Designing a helical minibinder against NusG

The binder covers a surface of NusG, a transcription termination/antitermination protein from Bacillota, that combines hydrophobic side chains on strands and loops with an acidic stretch of helix. The starting design is a 69-residue minibinder that lays two helices across it. Every structure and binding effect described here is computed rather than measured, so however plausible, each remains a prediction.

Target sequence: MSDAAKWYVVHTYSGYENKVASSIEKAVENRKLHDLIPAVNIPTETVTEVKDGKSREVERKLFPGYVLVKMVMTDETWYLVRNTRGCTGFVGQDKSGGSKPIPLTEDEIAAMGVEKREIEVNYAVGDSVRVIDGPLAGFIGVVSALEPDKNRVNVTVSMFGRETPVELELDQVETLEE

Starting binder: MSRRRRLEQLLFEIIIAMKELKSGSRVLFRRMMREGASPEELYELLEEYQEKSREYRRMFYEVVKALKQ

Modelled complex:
């Protein structure tokens, strides 16, 4: 099964949000990458500004210096976004470039109102899973408990000959069945 | 700034902090393993991560609850 697009938070220089978003959208159109980068979002609100006794409506960015990008994370899509002029990097990616950026979770997407949340747990107690972020990213473990209503999965990881239980979010693990 | 706007900004700050916690902890854990840190040192890092992660999750859901009111 191919990877699904996820929302990532991209940091920009202040004031470059629109330019970064527009540049990404143009590159997506030019390279026909809509399947891999289907959306770019800059959350804004309309506020009334009073200056010199006059009022007017202005759009103000809710999160200055950030752009939300829905994308399938690949080397090509990462490079396209990261090298956009005004982009300073992905939130949750270390400076050494040795780690993947960390996408928004389903709960986070729902809470931010970016789009409708869909919670799908495709693994069960007893399944082998890979940890995808946090200190144990890359480790393999076995699901020992599921608490979907608390956004929690317990995974037992073998480290140094010792089985170590860890608490993870449902989105922090992926199945090995592919 | 309205109460809702303040809660939305707090929500976003918590989300960013959680991503940075996950990334920073991964970098540190891998570096410590590469440099030969003892299992006890690695378990201490994992425990610290787990505690902070639980606190951020608690804060996140409290803010979500407040936004629904």
């Amino acid at each position: 099964m191919s990877d699904a697009a996820k929302w990532y938070v991209v940091h920009t220089y202040s004031g470059y949000e629109n330019k970064v978003a527009s540049s990404i959208e143009k590159a997506v159109e030019n390279r026909k990458l809509h399947d891999l980068i289907p959306a770019v979002n800059i959350p804004t609100e309309t506020v009334t500004e009073v200056k010199d006794g006059k009022s007017r409506e202005v759009e103000r960015k809710l999160f200055p210096g950030y752009v939300l990008v829905k994308m399938v994370m690949t080397d090509e899509t990462w490079y396209l976004v990261r090298n956009t002029r005004g982009c300073t990097g992905f939130v949750g990616q270390d400076k050494s470039g040795g780690s993947k950026p960390i996408p928004l979770t389903e709960d986070e997407i729902a809470a931010m109102g970016v789009e409708k949340r869909e919670i799908e747990v495709n693994y069960a107690v007893g399944d082998s899973v890979r940890v995808i972020d946090g200190p144990l990213a890359g480790f393999i473990g076995v699901v020992s408990a599921l608490e979907p209503d608390k956004n929690r999965v317990n995974v037992t990881v073998s480290m140094f000959g010792r089985e170590t239980p860890v608490e993870l979010e449902l989105d922090q693990v992926e199945t090995l069945e592919e | 700034m309205s109460r809702r706007r303040r809660l939305e900004q707090l929500l976003f700050e918590i989300i960013i902090a959680m991503k940075e916690l996950k990334s920073g902890s991964r970098v540190l854990f891998r570096r410590m393993m590469r440099e030969g840190a003892s299992p006890e040192e690695l378990y201490e890092l994992l425990e610290e991560y787990q505690e902070k992660s639980r606190e951020y999750r608690r804060m996140f859901y409290e803010v979500v609850k407040a936004l629904k009111q």

Mutations always refer to the binder, and each trial is made on, and compared with, the current lead, the best design so far.

1. What does K22R do in the binder's first helix? Lys22 rests against the target's Ile102, Gly134 and Gln172 and forms salt bridges with Asp133 and Glu169. The variant is expected to be a weaker binder, and the starting design remains the current lead. No reliable binding arrangement emerges, so contacts cannot explain why retaining the positive charge is not enough.

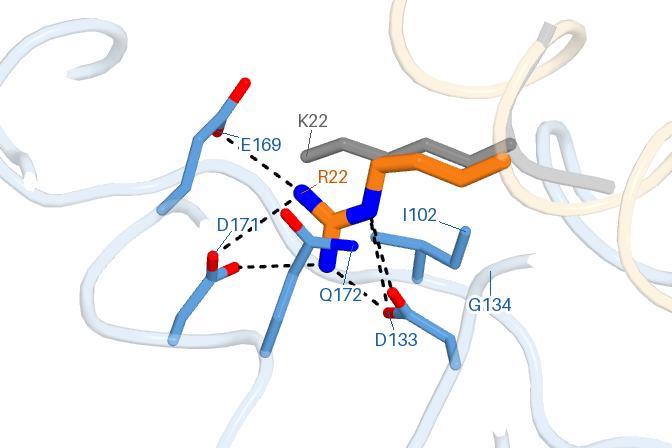
K22R near the target's Ile102, Asp133 and Glu169, with the old side chain gray, the new one orange and target residues blue. Only one of the repeated predictions is pictured each time, with dashes for its possible hydrogen bonds; the text follows the consensus of the predictions, so the two can differ.

2. How do I16L and R26Q fare together? In the first helix, Ile16 contacts the target's Val9 and Val91, while Arg26 lies against Ala137. The pair outperforms in silico, and both mutations are carried forward. Leu16 keeps Val91 and trades Val9 for Tyr66, and Gln26 touches the target's Gly134 as well as Ala137. Leucine may fit this hydrophobic patch better, but neither mutation can be credited alone.

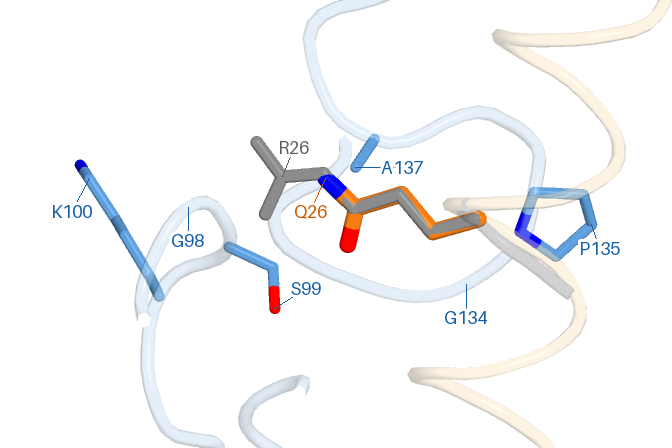
R26Q beside the target's Gly134, Pro135 and Ala137.

3. What follows from combining M18K and F29L in the first helix? Met18 only grazes the target's Glu108 and Glu169, whereas Phe29 sits against Pro135, Leu136 and Phe139. Predicted affinity decreases sharply, and the pair is dropped. The binder shifts, with Lys18 forming a salt bridge to Glu169 and Leu29 retaining only Pro135. Lost hydrophobic coverage may outweigh the new charge pairing, though the two effects are not separated.

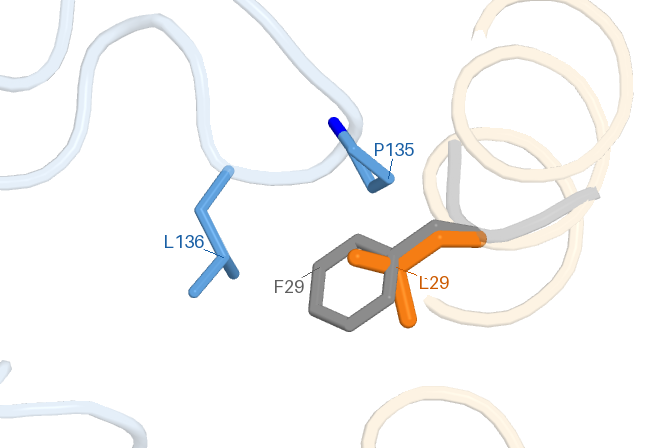
F29L by the target's Pro135 and Leu136, with the old binder laid onto the new pose.

4. What happens with Y43W in the second helix? Tyr43 contacts the target's Met159, Phe160, Arg162 and Thr164, and hydrogen-bonds to Thr164. The variant underperforms in silico and is not kept. Trp43 preserves most of the packing but loses Phe160 and the hydrogen bond, suggesting that tyrosine's size and hydroxyl suit this site.

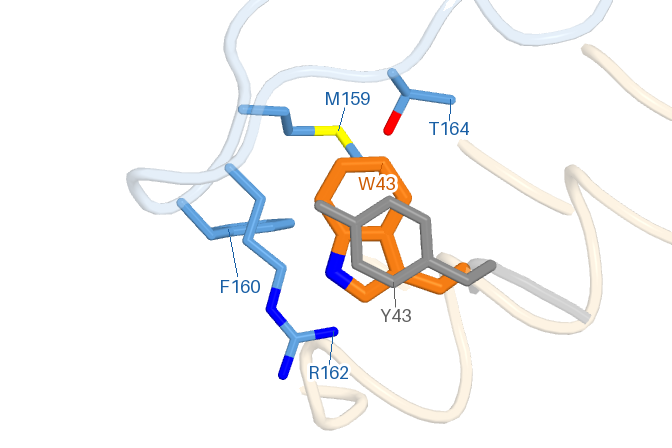
Y43W among the target's Met159, Phe160, Arg162 and Thr164.

5. How does the design respond to F12Y with R30K? Phe12, in the first helix, nestles among the target's Val9, Phe63, Tyr66 and Met112, while Arg30 just brushes Ala137. The result is a large predicted loss, leaving the current lead in place. Tyr12 makes no consistent target contact, and Lys30 stays as peripheral as arginine was. A hydroxyl that fits poorly in the hydrophobic patch is the likelier cause, although it is not tested alone.

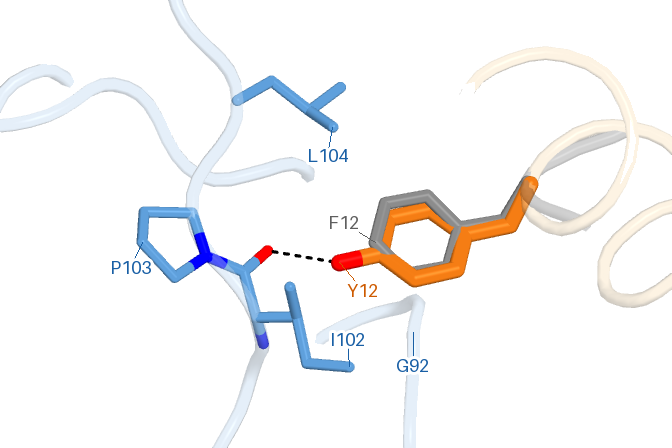
F12Y with the target's Gly92, Ile102 and Leu104, the old binder laid onto the new pose.

6. What is the effect of K19V? Lys19, in the first helix, lies along the target's Val91, Ile102 and Leu104, hydrogen-bonds to the Pro103 backbone and pairs with Glu108. The mutation is predicted to be advantageous and joins the current lead. Val19 keeps only Val91 and Ile102, while the target's Val9 passes from the binder's Phe12 to Leu16. A compact hydrophobic side chain may suit this spot because it avoids the cost of partly burying a charge.

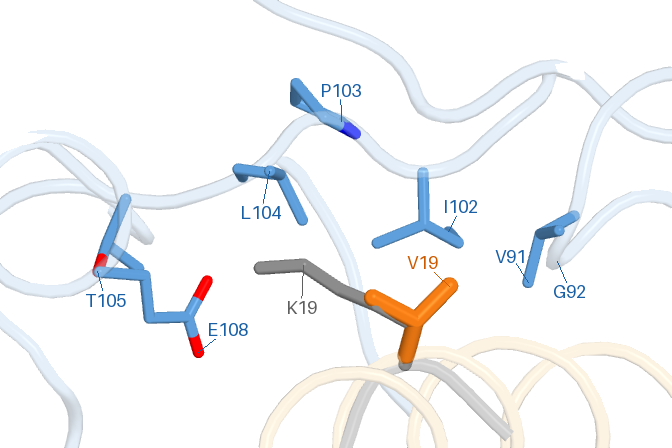
K19V near the target's Val91, Ile102, Pro103 and Glu108.

7. Where does K22E take the design? Lys22 now touches the target's Ile102 and Gln172 and forms a salt bridge with Glu169. The variant is expected to be a much weaker binder and is discarded. It has no dependable modelled placement, but repulsion is a reasonable inference, since the mutation puts a negative charge near the target's Glu169 and Asp133.

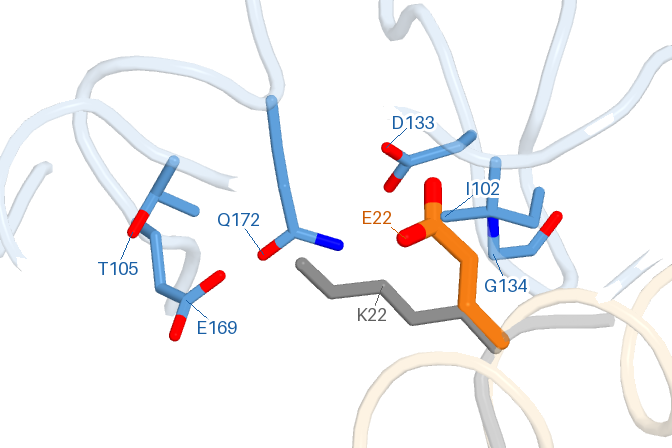
K22E near the target's Asp133 and Glu169, with the variant laid onto the earlier design's pose.

8. What do S25Y and Q26R bring to the first helix? Ser25 touches the target's Pro135, and Gln26 meets Gly134 and Ala137. Predicted affinity is essentially unchanged, so neither is adopted. Tyr25 still contacts Pro135, while Arg26 turns to Ile102 and hydrogen-bonds to the Lys100 backbone. Elsewhere, the binder's Arg30 gains a hydrogen bond to the target's Ser99, and Leu46 loses contact with Val166. These exchanges may simply balance.

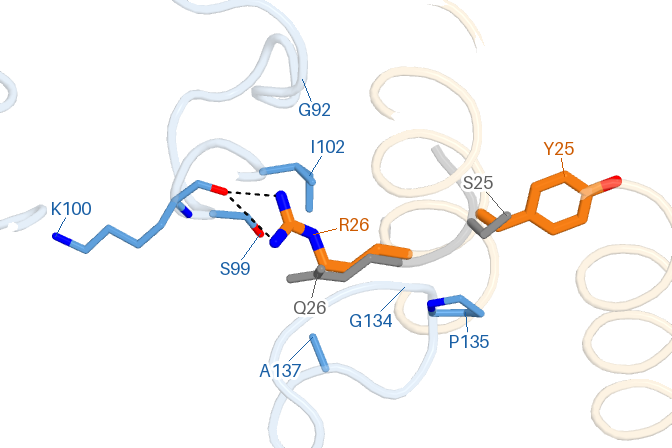
S25Y and Q26R near the target's Lys100, Ile102 and Pro135.

9. How does F12L play out? Phe12 in the current lead sits against the target's Phe63, Tyr66 and Met112. The mutation is predicted to be severely damaging and is left behind. The binder moves, Leu12 lands on the target's Val91 and Ile102, and the binder's Arg5 and Gln9 lose their bonds to Glu45 and the Leu62 backbone. Hydrophobicity alone seems insufficient here: the phenyl ring's shape probably helps set the whole helix in position.

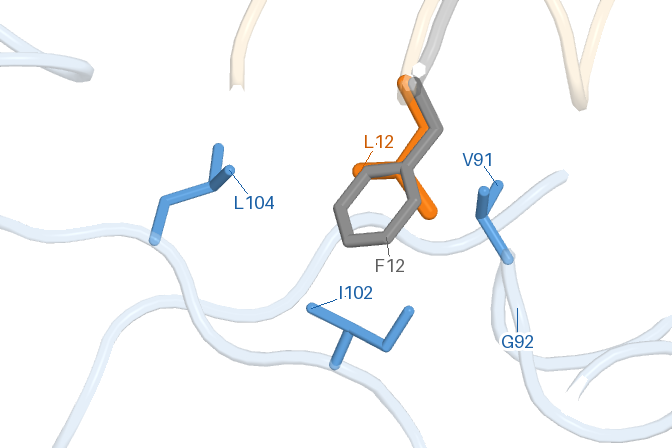
F12L near the target's Val91 and Ile102, with the old binder laid onto the new pose.

10. And F12S together with R54Q? Phe12 occupies that same patch, while Arg54 in the second helix forms a salt bridge with the target's Glu167. The pair underperforms badly in silico, and the current lead stands. No convincing complex is modelled. Replacing the ring with a small polar group fits the other losses at position 12, but removing the salt bridge may contribute too.

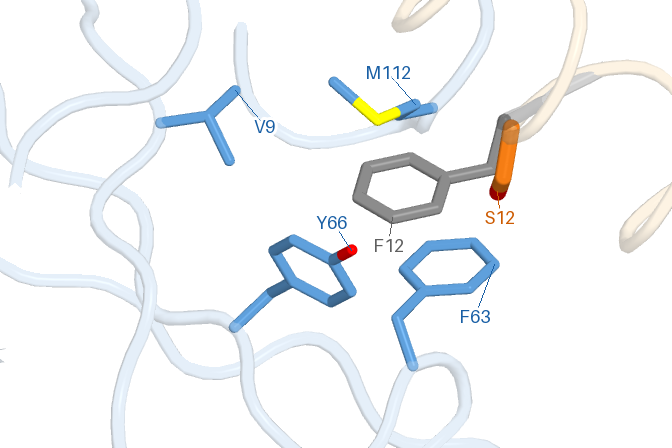
F12S by the target's Phe63, Tyr66 and Met112, with the variant laid onto the earlier design's pose.

11. What comes of I15H with L46A? Ile15, in the first helix, contacts the target's Leu104, Glu108 and Met112, and Leu46, in the second, contacts Leu136 and Val166. A steep predicted loss follows, and both mutations are set aside. The binder's placement becomes uncertain. Histidine adds polarity at one hydrophobic contact and alanine removes bulk from another, so either or both could be responsible.

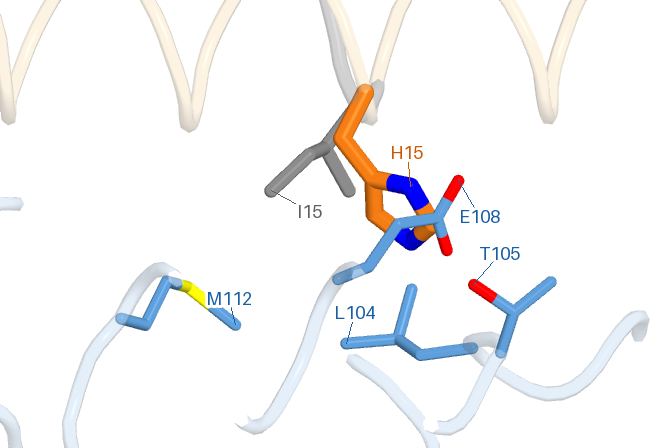
I15H near the target's Leu104, Glu108 and Met112, with the variant laid onto the earlier design's pose.

12. How does K22R behave now that the binder carries Val19? Lys22 contacts the target's Ile102, Gln172 and Glu169. This time the mutation is predicted to be tolerated, with no clear gain, so lysine stays. Arg22 keeps Ile102, hydrogen-bonds to the Pro103 backbone and forms salt bridges with Glu108 and Asp133. The binder's Lys19 formerly engaged Pro103 and Glu108, so its removal may have made room, although the background also differs from the first trial's at positions 16 and 26.

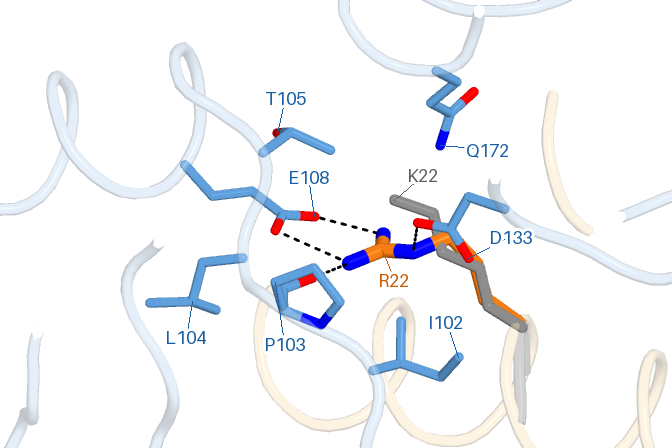
K22R among the target's Ile102, Pro103, Glu108 and Asp133.

13. What changes with E8Q and M18R in the first helix? Glu8 sits near the target's like-charged Glu45, and Met18 makes only marginal contact with Glu108 and Glu169. Predicted affinity increases, and this variant becomes the current lead. Gln8 hardly touches the target, while Arg18 forms salt bridges with Glu108 and Glu169 and hydrogen-bonds to the Pro103 backbone. Relieved repulsion and new charge pairing could both help on this acidic surface, but their shares are unknown.

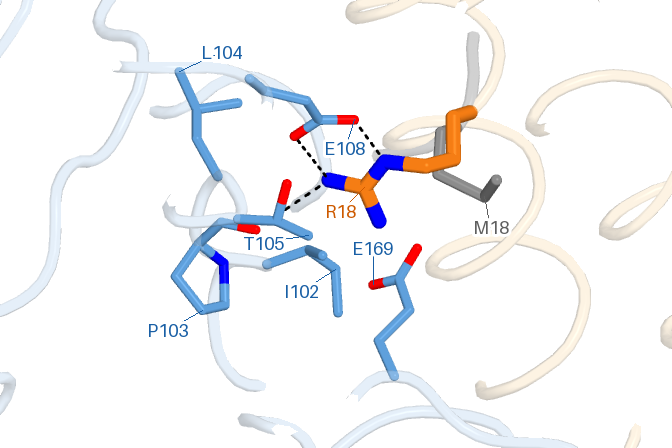
M18R near the target's Pro103, Glu108 and Glu169.

14. What difference does S23G make? Ser23, in the first helix, rests on the target's Gly92 and hydrogen-bonds to its backbone. The mutation is predicted to be neutral and is not taken up. Gly23 is left with only glancing contact to Gly92 and Ile102. The serine's hydrogen bond apparently adds little, perhaps because water can replace it.

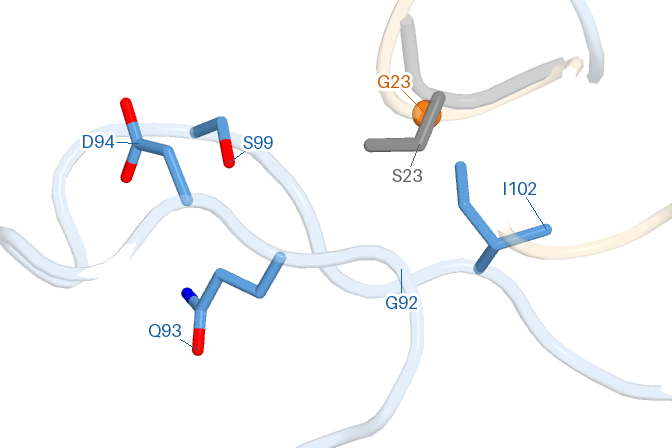
S23G beside the target's Gly92 and Ile102.

15. What does K22R do alongside the binder's Arg18? Here Lys22 touches the target's Ile102 and Gly134 and pairs with Asp133 and Glu169. The variant performs about equally in silico, and lysine is again retained. Arg22 reaches the Pro103 backbone, Glu108 and Asp133, but Arg18 gives up its Pro103 hydrogen bond and its packing against Glu108. The two arginines seem to compete for the same partners.

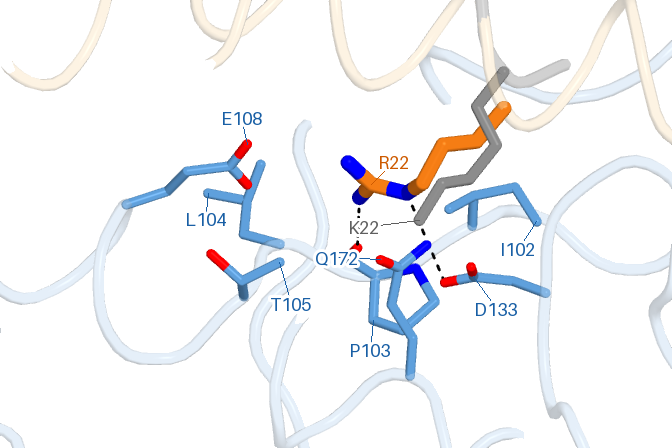
K22R beside the target's Pro103, Glu108 and Asp133.

16. What is the result of F60W in the second helix? Phe60 lies against Asp107, Glu108 and Ala111 on the target's helix. The mutation is predicted to be highly damaging and is not carried forward. Trp60 touches the same residues, but the binder's Arg18 loses its Pro103 hydrogen bond and Glu108 packing. The larger ring may crowd this region, though Arg18 loses those contacts harmlessly in the previous trial, so the size of the loss is unexplained.

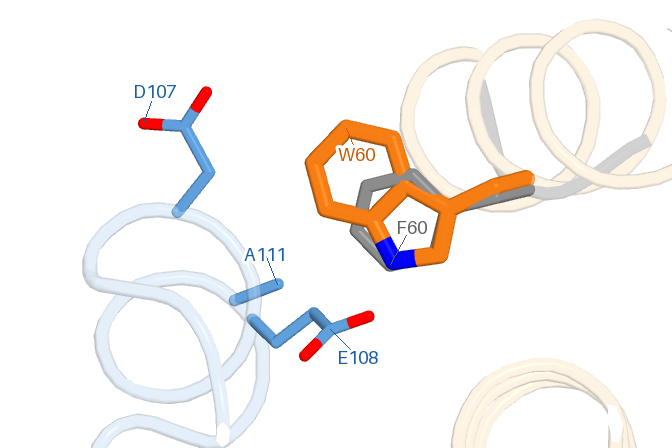
F60W against the target's Asp107, Glu108 and Ala111.

The best design overall comes from trial 13 and carries E8Q, I16L, M18R, K19V and R26Q. It is expected to be a much stronger binder than the starting design, and its interface is modelled with confidence.

Final binder: MSRRRRLQQLLFEIILARVELKSGSQVLFRRMMREGASPEELYELLEEYQEKSREYRRMFYEVVKALKQ

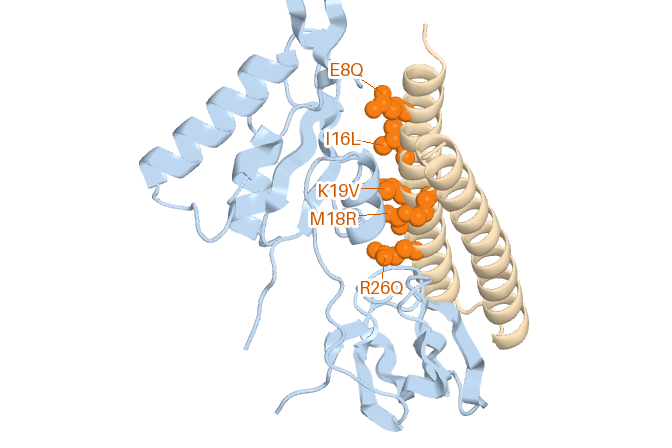
The whole final complex, with the target pale blue, the binder pale orange and side chains that differ from the start as orange spheres.

What does this target want from a binder? The predictions favor a hydrophobic face on the first helix, with Phe12 against the target's Phe63, Tyr66 and Met112, flanked by Ile15, Leu16 and a compact Val19. Beside it, they favor positive side chains facing the target's Glu108, Asp133 and Glu169, supplied by Arg18 and Lys22, and a neutral residue at position 8 near Glu45. On the second helix, they favor Tyr43 by the target's Thr164 and Phe60 by Ala111. The binder's Phe29 and Leu46, which cover the target's Leu136, also look worth keeping, though they, like positions 8, 15, 16 and 18, are changed only in pairs. Positions 23, 25 and 26 appear more forgiving. The predictions argue against replacing Phe12, placing an acid at position 22, or enlarging positions 43 and 60 to tryptophan.